# Fitting a nanobody to the strands and loops of SlpB

Exposed protein backbone poses a chemical problem for a binder: its polar groups are already satisfied by water, so a partner must offer well-placed hydrogen bonds while also covering the nonpolar side chains nearby. This site on SlpB, a surface layer protein of Lactobacillus, combined short strands and loops with both kinds of chemistry. All structures and binding outcomes described here are computational predictions, not experimental measurements.

Target sequence: MHIATIYDKNGKATHEPALRAYNTVSVVSDPVTLKDEKGKDAGKFYKLAGKDQYIKVGNVDGTSRSLKHNSYVYKSTGKRRGKTVLKKNSSVTTYGKSFMIAGHQMYRIGENQYVKKANF

Starting nanobody sequence: QVQLVESGGGLVQPGGSLRLSCAASRSLDDFAKMGWYRQAPGKERESVASHGKMGFLVYADSVKGRFTISRDNAKNTVYLQMNSLKPEDTAVYYCTTRDRFSDRESWGQGTQVTVSS

Co-folded model of the target and the binder:
């Protein structure tokens, strides 16, 4: 299940329970860029309404990434999902950080759809 | 390319309801994000509600509890149910999408919503 970690105003992960996919979120405005405690760019976040809490845009809206190789799509089991091949040099939107599936780091690109991180 | 056609706008009294529809010329599975923006005369355009591919429903604080975004995949259509309308909701409402493979954004031509006594 896809989740969104809750961050503080400096882009630091909090101990708050993560928001699960399909939750309703209320935000103050369009995404904002946060700075860490040293003033460095910590990324783009949505600010949750009425709270000093933030979630990453990449977990909600996704991140467009280019493929360096023809790429299979896998299921959460690590088995190939259908016969689709995503073409080298095309893009695909990923959601959240990569994580381990069947011995490979993979990005989520959709419901039960994953692509190996090594192809990016 | 995708064509987006909004409908359902109109004139309504405060406290009333409208349902906006946005019919897409392609499968909704193609989009990383779908949603609604609005722009009132003399104001900057603002996000109202969006429905992400991974299922997050995002609302501007000003409309939470009053507006509901939903979709019908079989009809390639996204809806915005607007309840308890206020004069401040008066604006042109635009349907928007972002293609999950090309990252291209698309916008409809807009539908006017007017909330007035």
């Amino acid at each position: 299940m896809h989740i969104a970690t809750i961050y503080d105003k400096n882009g630091k992960a909090t101990h708050e329970p993560a928001l699960r996919a399909y939750n309703t979120v209320s935000v103050v405005s369009d995404p904002v860029t946060l700075k860490d405690e040293k003033g460095k760019d910590a990324g783009k976040f949505y600010k949750l309404a009425g709270k000093d809490q933030y979630i990453k845009v990449g977990n909600v809206d996704g991140t467009s990434r280019s493929l360096k190789h023809n790429s299979y799509v896998y299921k959460s089991t690590g088995k190939r999902r259908g016969k689709t091949v995503l073409k080298k040099n095309s893009s695909v939107t990923t959601y959240g950080k990569s994580f381990m599936i069947a011995g490979h780091q993979m990005y989520r690109i959709g419901e039960n759809q994953y692509v190996k991180k090594a192809n990016f | 390319q995708v064509q987006l056609v909004e409908s359902g706008g109109g004139l309504v009294q405060p406290g009333g309801s409208l349902r906006l529809s946005c019919a897409a010329s392609r499968s909704l599975d193609d989009f990383a994000k779908m949603g609604w923006y609005r722009q009132a005369p003399g104001k900057e355009r603002e996000s109202v509600a969006s429905h992400g591919k991974m299922g997050f429903l995002v609302y501007a604080d000003s409309v939470k509890g009053r507006f509901t975004i939903s979709r019908d995949n079989a009809k390639n259509t996204v809806y915005l149910q607007m309840n308890s309308l206020k004069p401040e909701d008066t604006a042109v409402y635009y349907c928007t999408t972002r293609d999950r493979f090309s990252d291209r954004e698309s916008w409809g031509q807009g539908t006017q919503v007017t909330v007035s006594s």

Numbering runs sequentially along each chain, without an antibody numbering scheme. Initially, the binder's CDR2 loop paired with the backbone of target V25 and V27, while CDR3 lay against target V92 and T93. Mutations always refer to the binder, and each variant was compared with the working design, the best one so far.

## CDR3 at target T93 and CDR2 along the strand

The pair D99→R and R100→K was strongly disfavored by the calculation. D99 had only grazed target T93, whereas R100 had hydrogen-bonded to target T93, Q113 and the backbone of I109. The variant had no reliable pose. Lysine retains the charge but lacks arginine's broad hydrogen-bonding head, which may have mattered, as may the charge reversal next door.

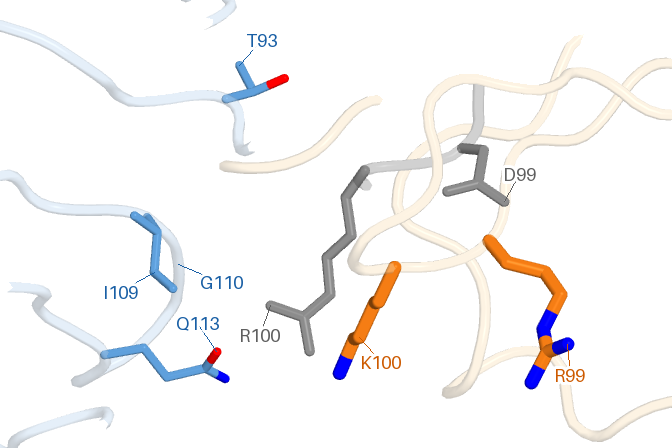
D99→R and R100→K near target T93, I109 and Q113, with old side chains gray, new ones orange and target residues blue. Throughout, dashed lines are the polar contacts of just the one model drawn; the text goes by what most predictions agree on, which may be fewer bonds.

F56→Y with L57→K, both in CDR2, was predicted to be advantageous and became the working design. F56 had rested on target V25 and V60. Y56 instead packed against target H2, L19, R20, A21, N23 and V60, and hydrogen-bonded to the backbone of A4, L19 and A21. Its hydroxyl plausibly let the ring settle among these polar groups. K57 gave up leucine's packing on target T24, kept the backbone bond to V25 and added one to N23. Elsewhere, binder F101 gained a backbone hydrogen bond to target S91. Neither mutation was tested alone.

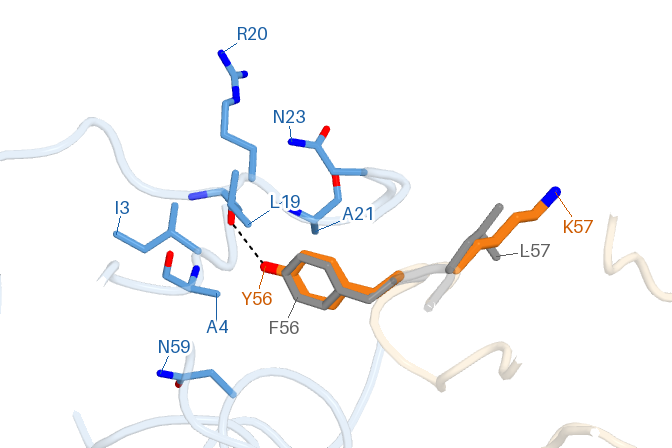
F56→Y and L57→K among target A4, L19, A21 and N23.

Y59→K with F101→R was predicted to be severely damaging. Y59 had packed on target T24 while pairing with the backbone of V25 and V27, and F101 had covered target L86 and V92. No dependable complex emerged, perhaps because flexible, charged side chains replaced both rings poorly.

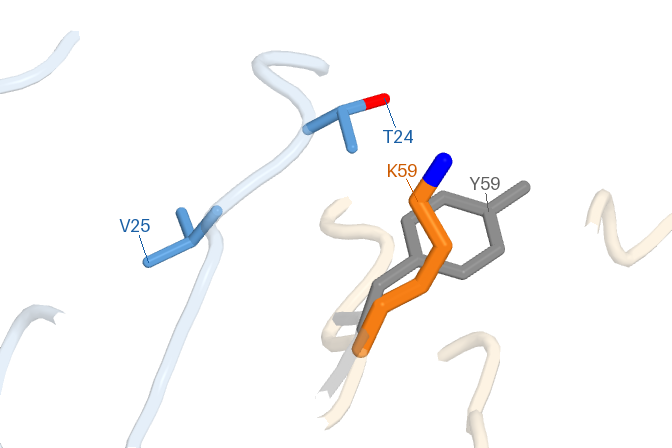
Y59→K beside target T24 and V25.

## Around target Y95, D61 and V27

The calculation heavily disfavored K53→W with R100→L, and could not place the binder with confidence. K53, in CDR2, had lain against target Y95 and G110, where tryptophan may have been too bulky. Leucine could supply none of R100's side-chain hydrogen bonds.

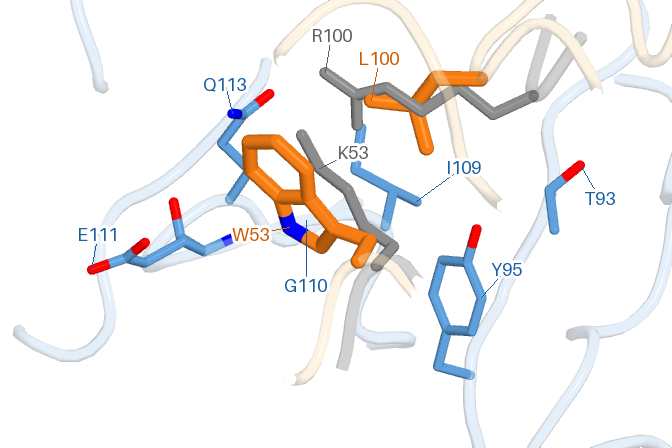
K53→W and R100→L near target Y95, I109, G110 and Q113.

Combining K33→Y in CDR1 with V58→Y in CDR2 was also predicted to be very damaging. K33 had formed a salt bridge with target D61 and a hydrogen bond to target Y46, while V58 packed on target V27. The pose became uncertain. Tyrosine cannot form that salt bridge, and a ring at 58 may have crowded the strand.

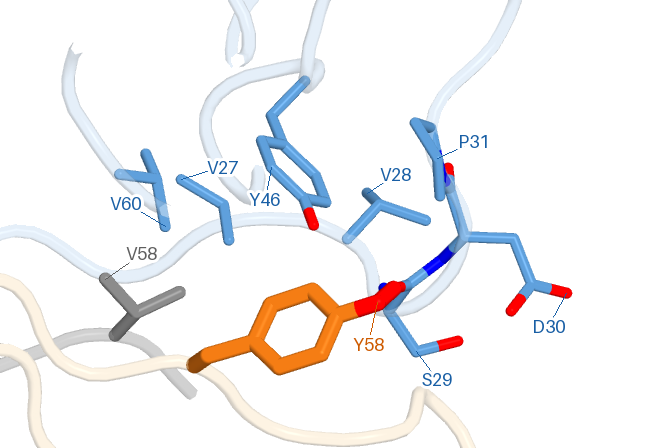
V58→Y near target V27, Y46 and V60.

M54→F with the reversion K57→L was sharply disfavored. F54 kept methionine's contacts with target H2, Y22, Y95, R108 and G110 and added E111. L57 regained target T24 and held the backbone bonds to N23 and V25, so those did not require lysine. Binder F101 lost its bond to target S91, but the contacts did not explain so large a decline.

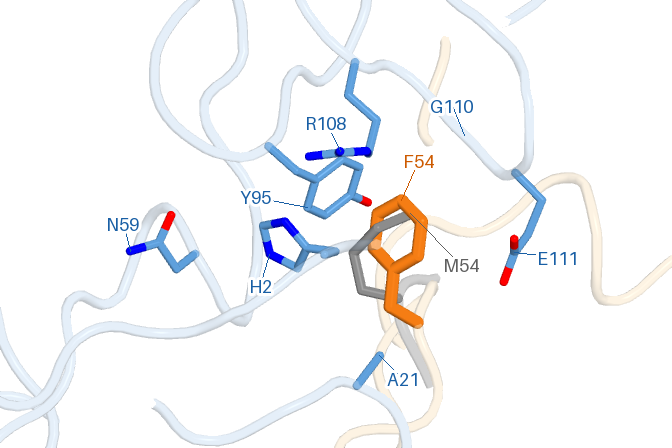
M54→F among target H2, Y95, R108, G110 and E111.

For A32→D in CDR1 together with R100→Q, the prediction was heavy damage. D32 kept alanine's contacts with target T93 and Y95 and added a hydrogen bond to T93. Q100 still bonded to target T93 and I109 but no longer to Q113, and binder F101 lost its bond to target S91. Losing arginine's reach and charge, or placing an acid against the target, may have outweighed the new bonds.

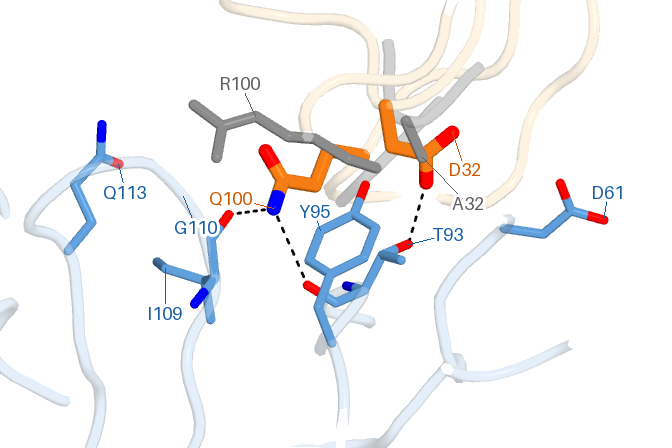
A32→D and R100→Q near target T93, Y95, I109 and Q113.

## CDR2 beside target A21 to V27

M54→W with Y56→T was strongly disfavored and left the binding mode unresolved. Threonine has a hydroxyl but is probably too short to reach the target A4, L19 and A21 backbone as Y56 had. Tryptophan may also have overfilled methionine's place by target Y95 and R108.

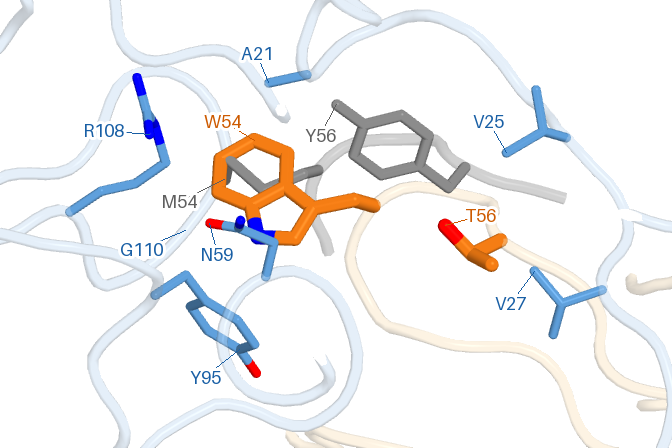
M54→W and Y56→T near target A21, V25, Y95 and R108.

Large predicted damage followed K57→N with V58→W, again without a trustworthy pose. K57 had bonded to target N23 and V25 through its backbone, which asparagine could in principle also do. Suspicion therefore fell on the large ring replacing valine against target V27, though the two effects were not separated.

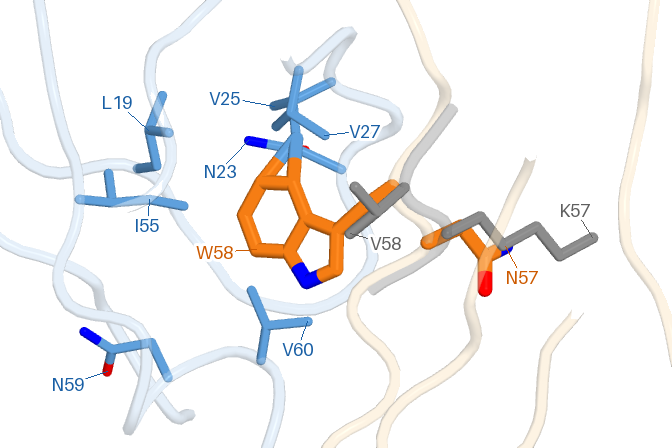
K57→N and V58→W near target N23, V25 and V27.

G55→F with S102→T in CDR3 was disfavored by a wide margin. Like glycine, F55 hardly met target Y22 and N23, and T102 lost serine's faint contact with target S91. Other binder residues suffered: K53 left target Y95, M54 lost its backbone bond to Y22, and F101 its bond to S91. Glycine may have allowed a loop shape that larger residues resist.

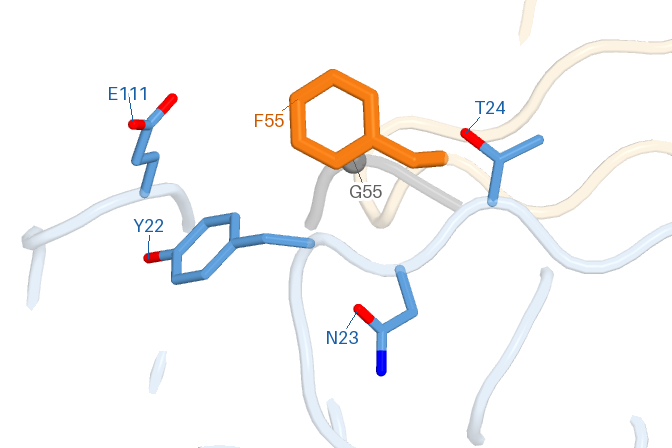
G55→F beside target Y22, N23 and T24.

## CDR2 and CDR3 near target Y22 and I109

K53→F with R100→N was predicted to be highly damaging, and no convincing pose was found. A rigid ring may have fitted poorly where lysine lay on target Y95 and G110, and asparagine was probably too short to span arginine's route to target I109 and Q113.

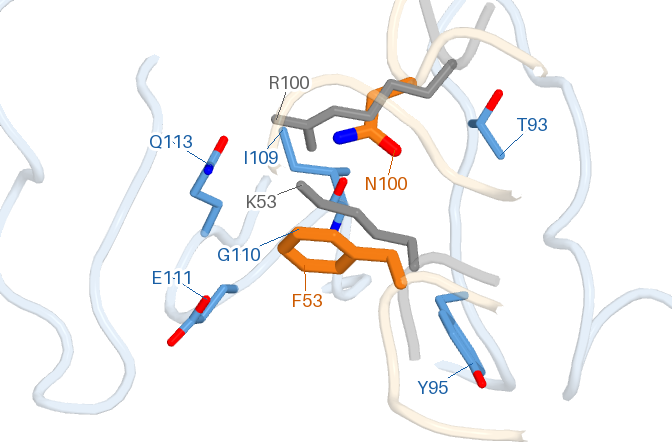
K53→F and R100→N near target Y95, I109, G110 and Q113.

The calculation strongly disfavored G55→M with Y59→F. M55 gained packing on target Y22, but F59 lost tyrosine's contact with target T24 and its backbone bond to V25, retaining only the bond to V27. Either replacing glycine or removing the hydroxyl could have loosened the strand pairing.

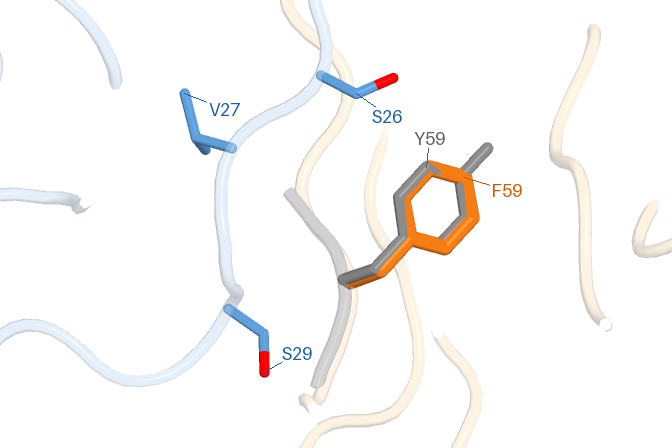
Y59→F near target S26, V27 and S29, with the old binder laid onto the new pose.

Within CDR3, R100→N with S102→F was predicted to do major damage. N100 held target T93 through its backbone but lost I109 and Q113, consistent with insufficient reach. F102, like serine, merely brushed target S91. Binder F101 changed its bonding to S91 and left target V92, while K53 left target Y95. A new hydrogen bond from binder D103 to target S64 evidently did not compensate.

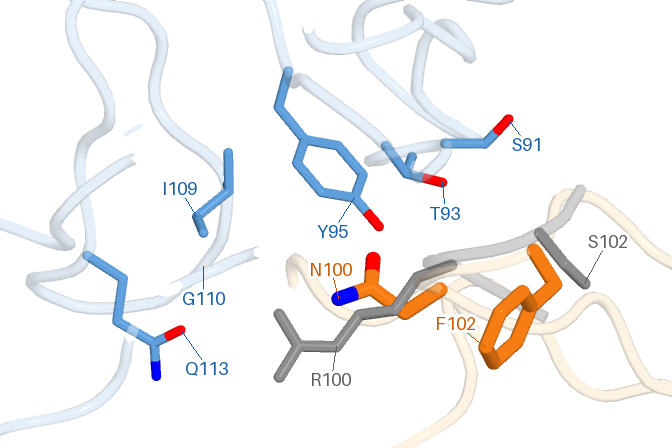
R100→N and S102→F near target S91, T93, I109 and Q113.

K53→L with K57→Y was disfavored, though less severely. L53 still packed on target Y95 but no longer on G110. Y57 preserved the backbone bonds to target N23 and V25 without gaining anything from its ring. The lost contact or the removal of both positive charges might have been responsible.

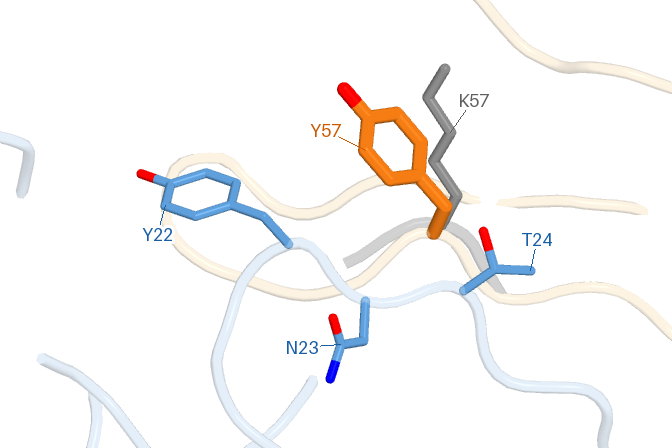
K57→Y beside target Y22, N23 and T24.

## The patch at target L86 and V92, and the loop around A21

R98→N with F101→W in CDR3 was favored by the calculation, and both mutations entered the working design. N98 made no stable target contact, giving up arginine's hydrogen bond to the target D61 backbone. W101 kept phenylalanine's packing on target L86 and V92 and extended it to I109. The bond from 101 to target S91 disappeared, as did one of binder R100's bonds to T93. Wider nonpolar coverage plausibly outweighed these losses, although N98 may have contributed.

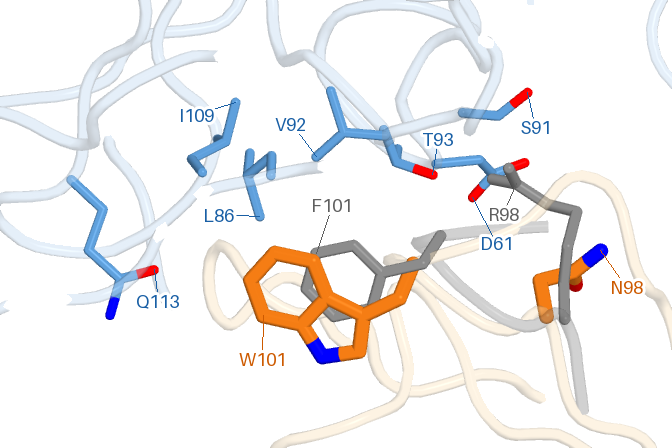
R98→N and F101→W near target D61, L86, V92 and I109.

Y56→E with Y59→F was predicted to be severely damaging and yielded no reliable complex. Glutamate removed the ring that had packed from target A21 to V60, and its negative charge probably suited the nearby backbone carbonyls poorly. F59 had also featured in an earlier disfavored pair, so the blame may have been shared.

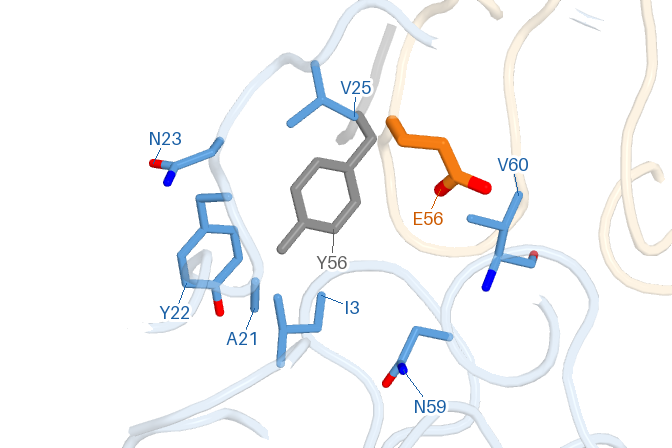
Y56→E among target A21, N23, V25 and V60.

The combination of G55→Q and R100→G was heavily disfavored, with the binder's position left in doubt. Glycine at 100 had no side chain to offer target I109 or Q113, while glutamine at 55 may have strained the loop beside target Y22 and N23.

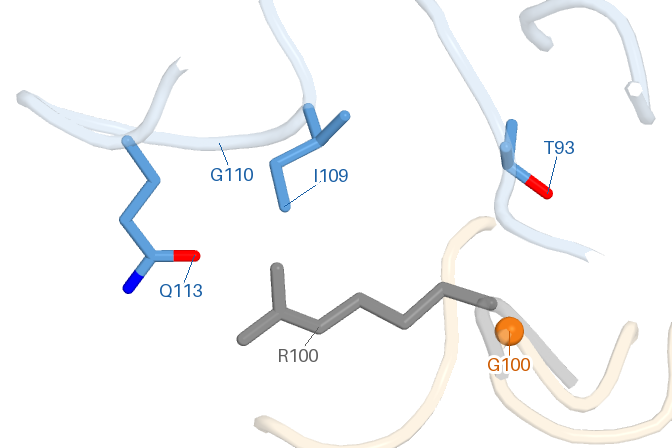
R100→G near target T93, I109 and Q113, with the variant laid onto the earlier design's pose.

W101→N with S102→H was predicted to be deeply damaging. N101 abandoned target L86, V92 and I109 and only skimmed S91, and H102 lost serine's light contacts with target S64 and S91. Binder R100, although unchanged, lost its bonds to target T93, I109 and Q113. The ring at 101 may therefore have helped hold its neighbor in place.

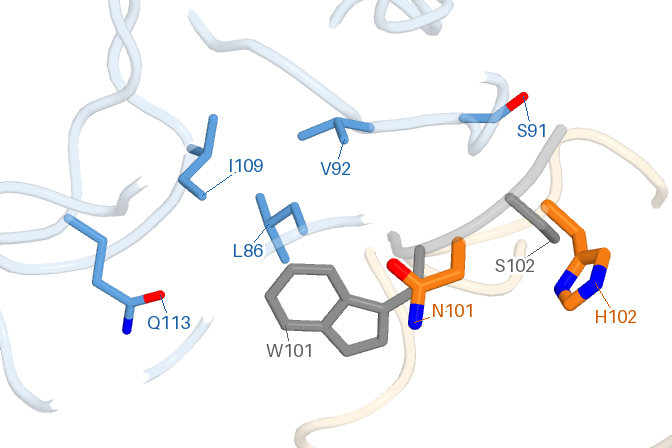
W101→N and S102→H near target L86, S91, V92 and I109.

## The whole interface

The best design carried F56→Y, L57→K, R98→N and F101→W. It was strongly favored over the starting nanobody, with a confidently predicted interface.

Final nanobody sequence: QVQLVESGGGLVQPGGSLRLSCAASRSLDDFAKMGWYRQAPGKERESVASHGKMGYKVYADSVKGRFTISRDNAKNTVYLQMNSLKPEDTAVYYCTTNDRWSDRESWGQGTQVTVSS

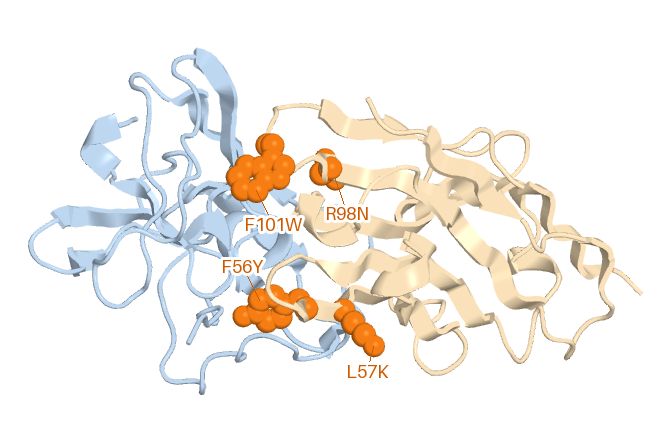
The final complex, with the target pale blue, the binder pale orange and side chains that differ from the start as orange spheres.

The predictions favored a binder that paired its CDR2 backbone with target N23, V25 and V27 and held on with aromatic rings on either side. At binder position 56 they preferred tyrosine, combining packing with hydrogen bonds to the target backbone. At 101 they preferred a large nonpolar ring over target L86, V92 and I109. They also favored retaining the long R100 for target I109 and Q113, K33 opposite target D61, the flexible K53 and M54 by target Y95, and Y59 on the strand.

The calculations argued against replacing R100 or G55, adding bulk at 53, 54, 58 or 102, and putting short or charged side chains at 56 or 101. Because every variant combined mutations, these preferences for individual positions remained inferences.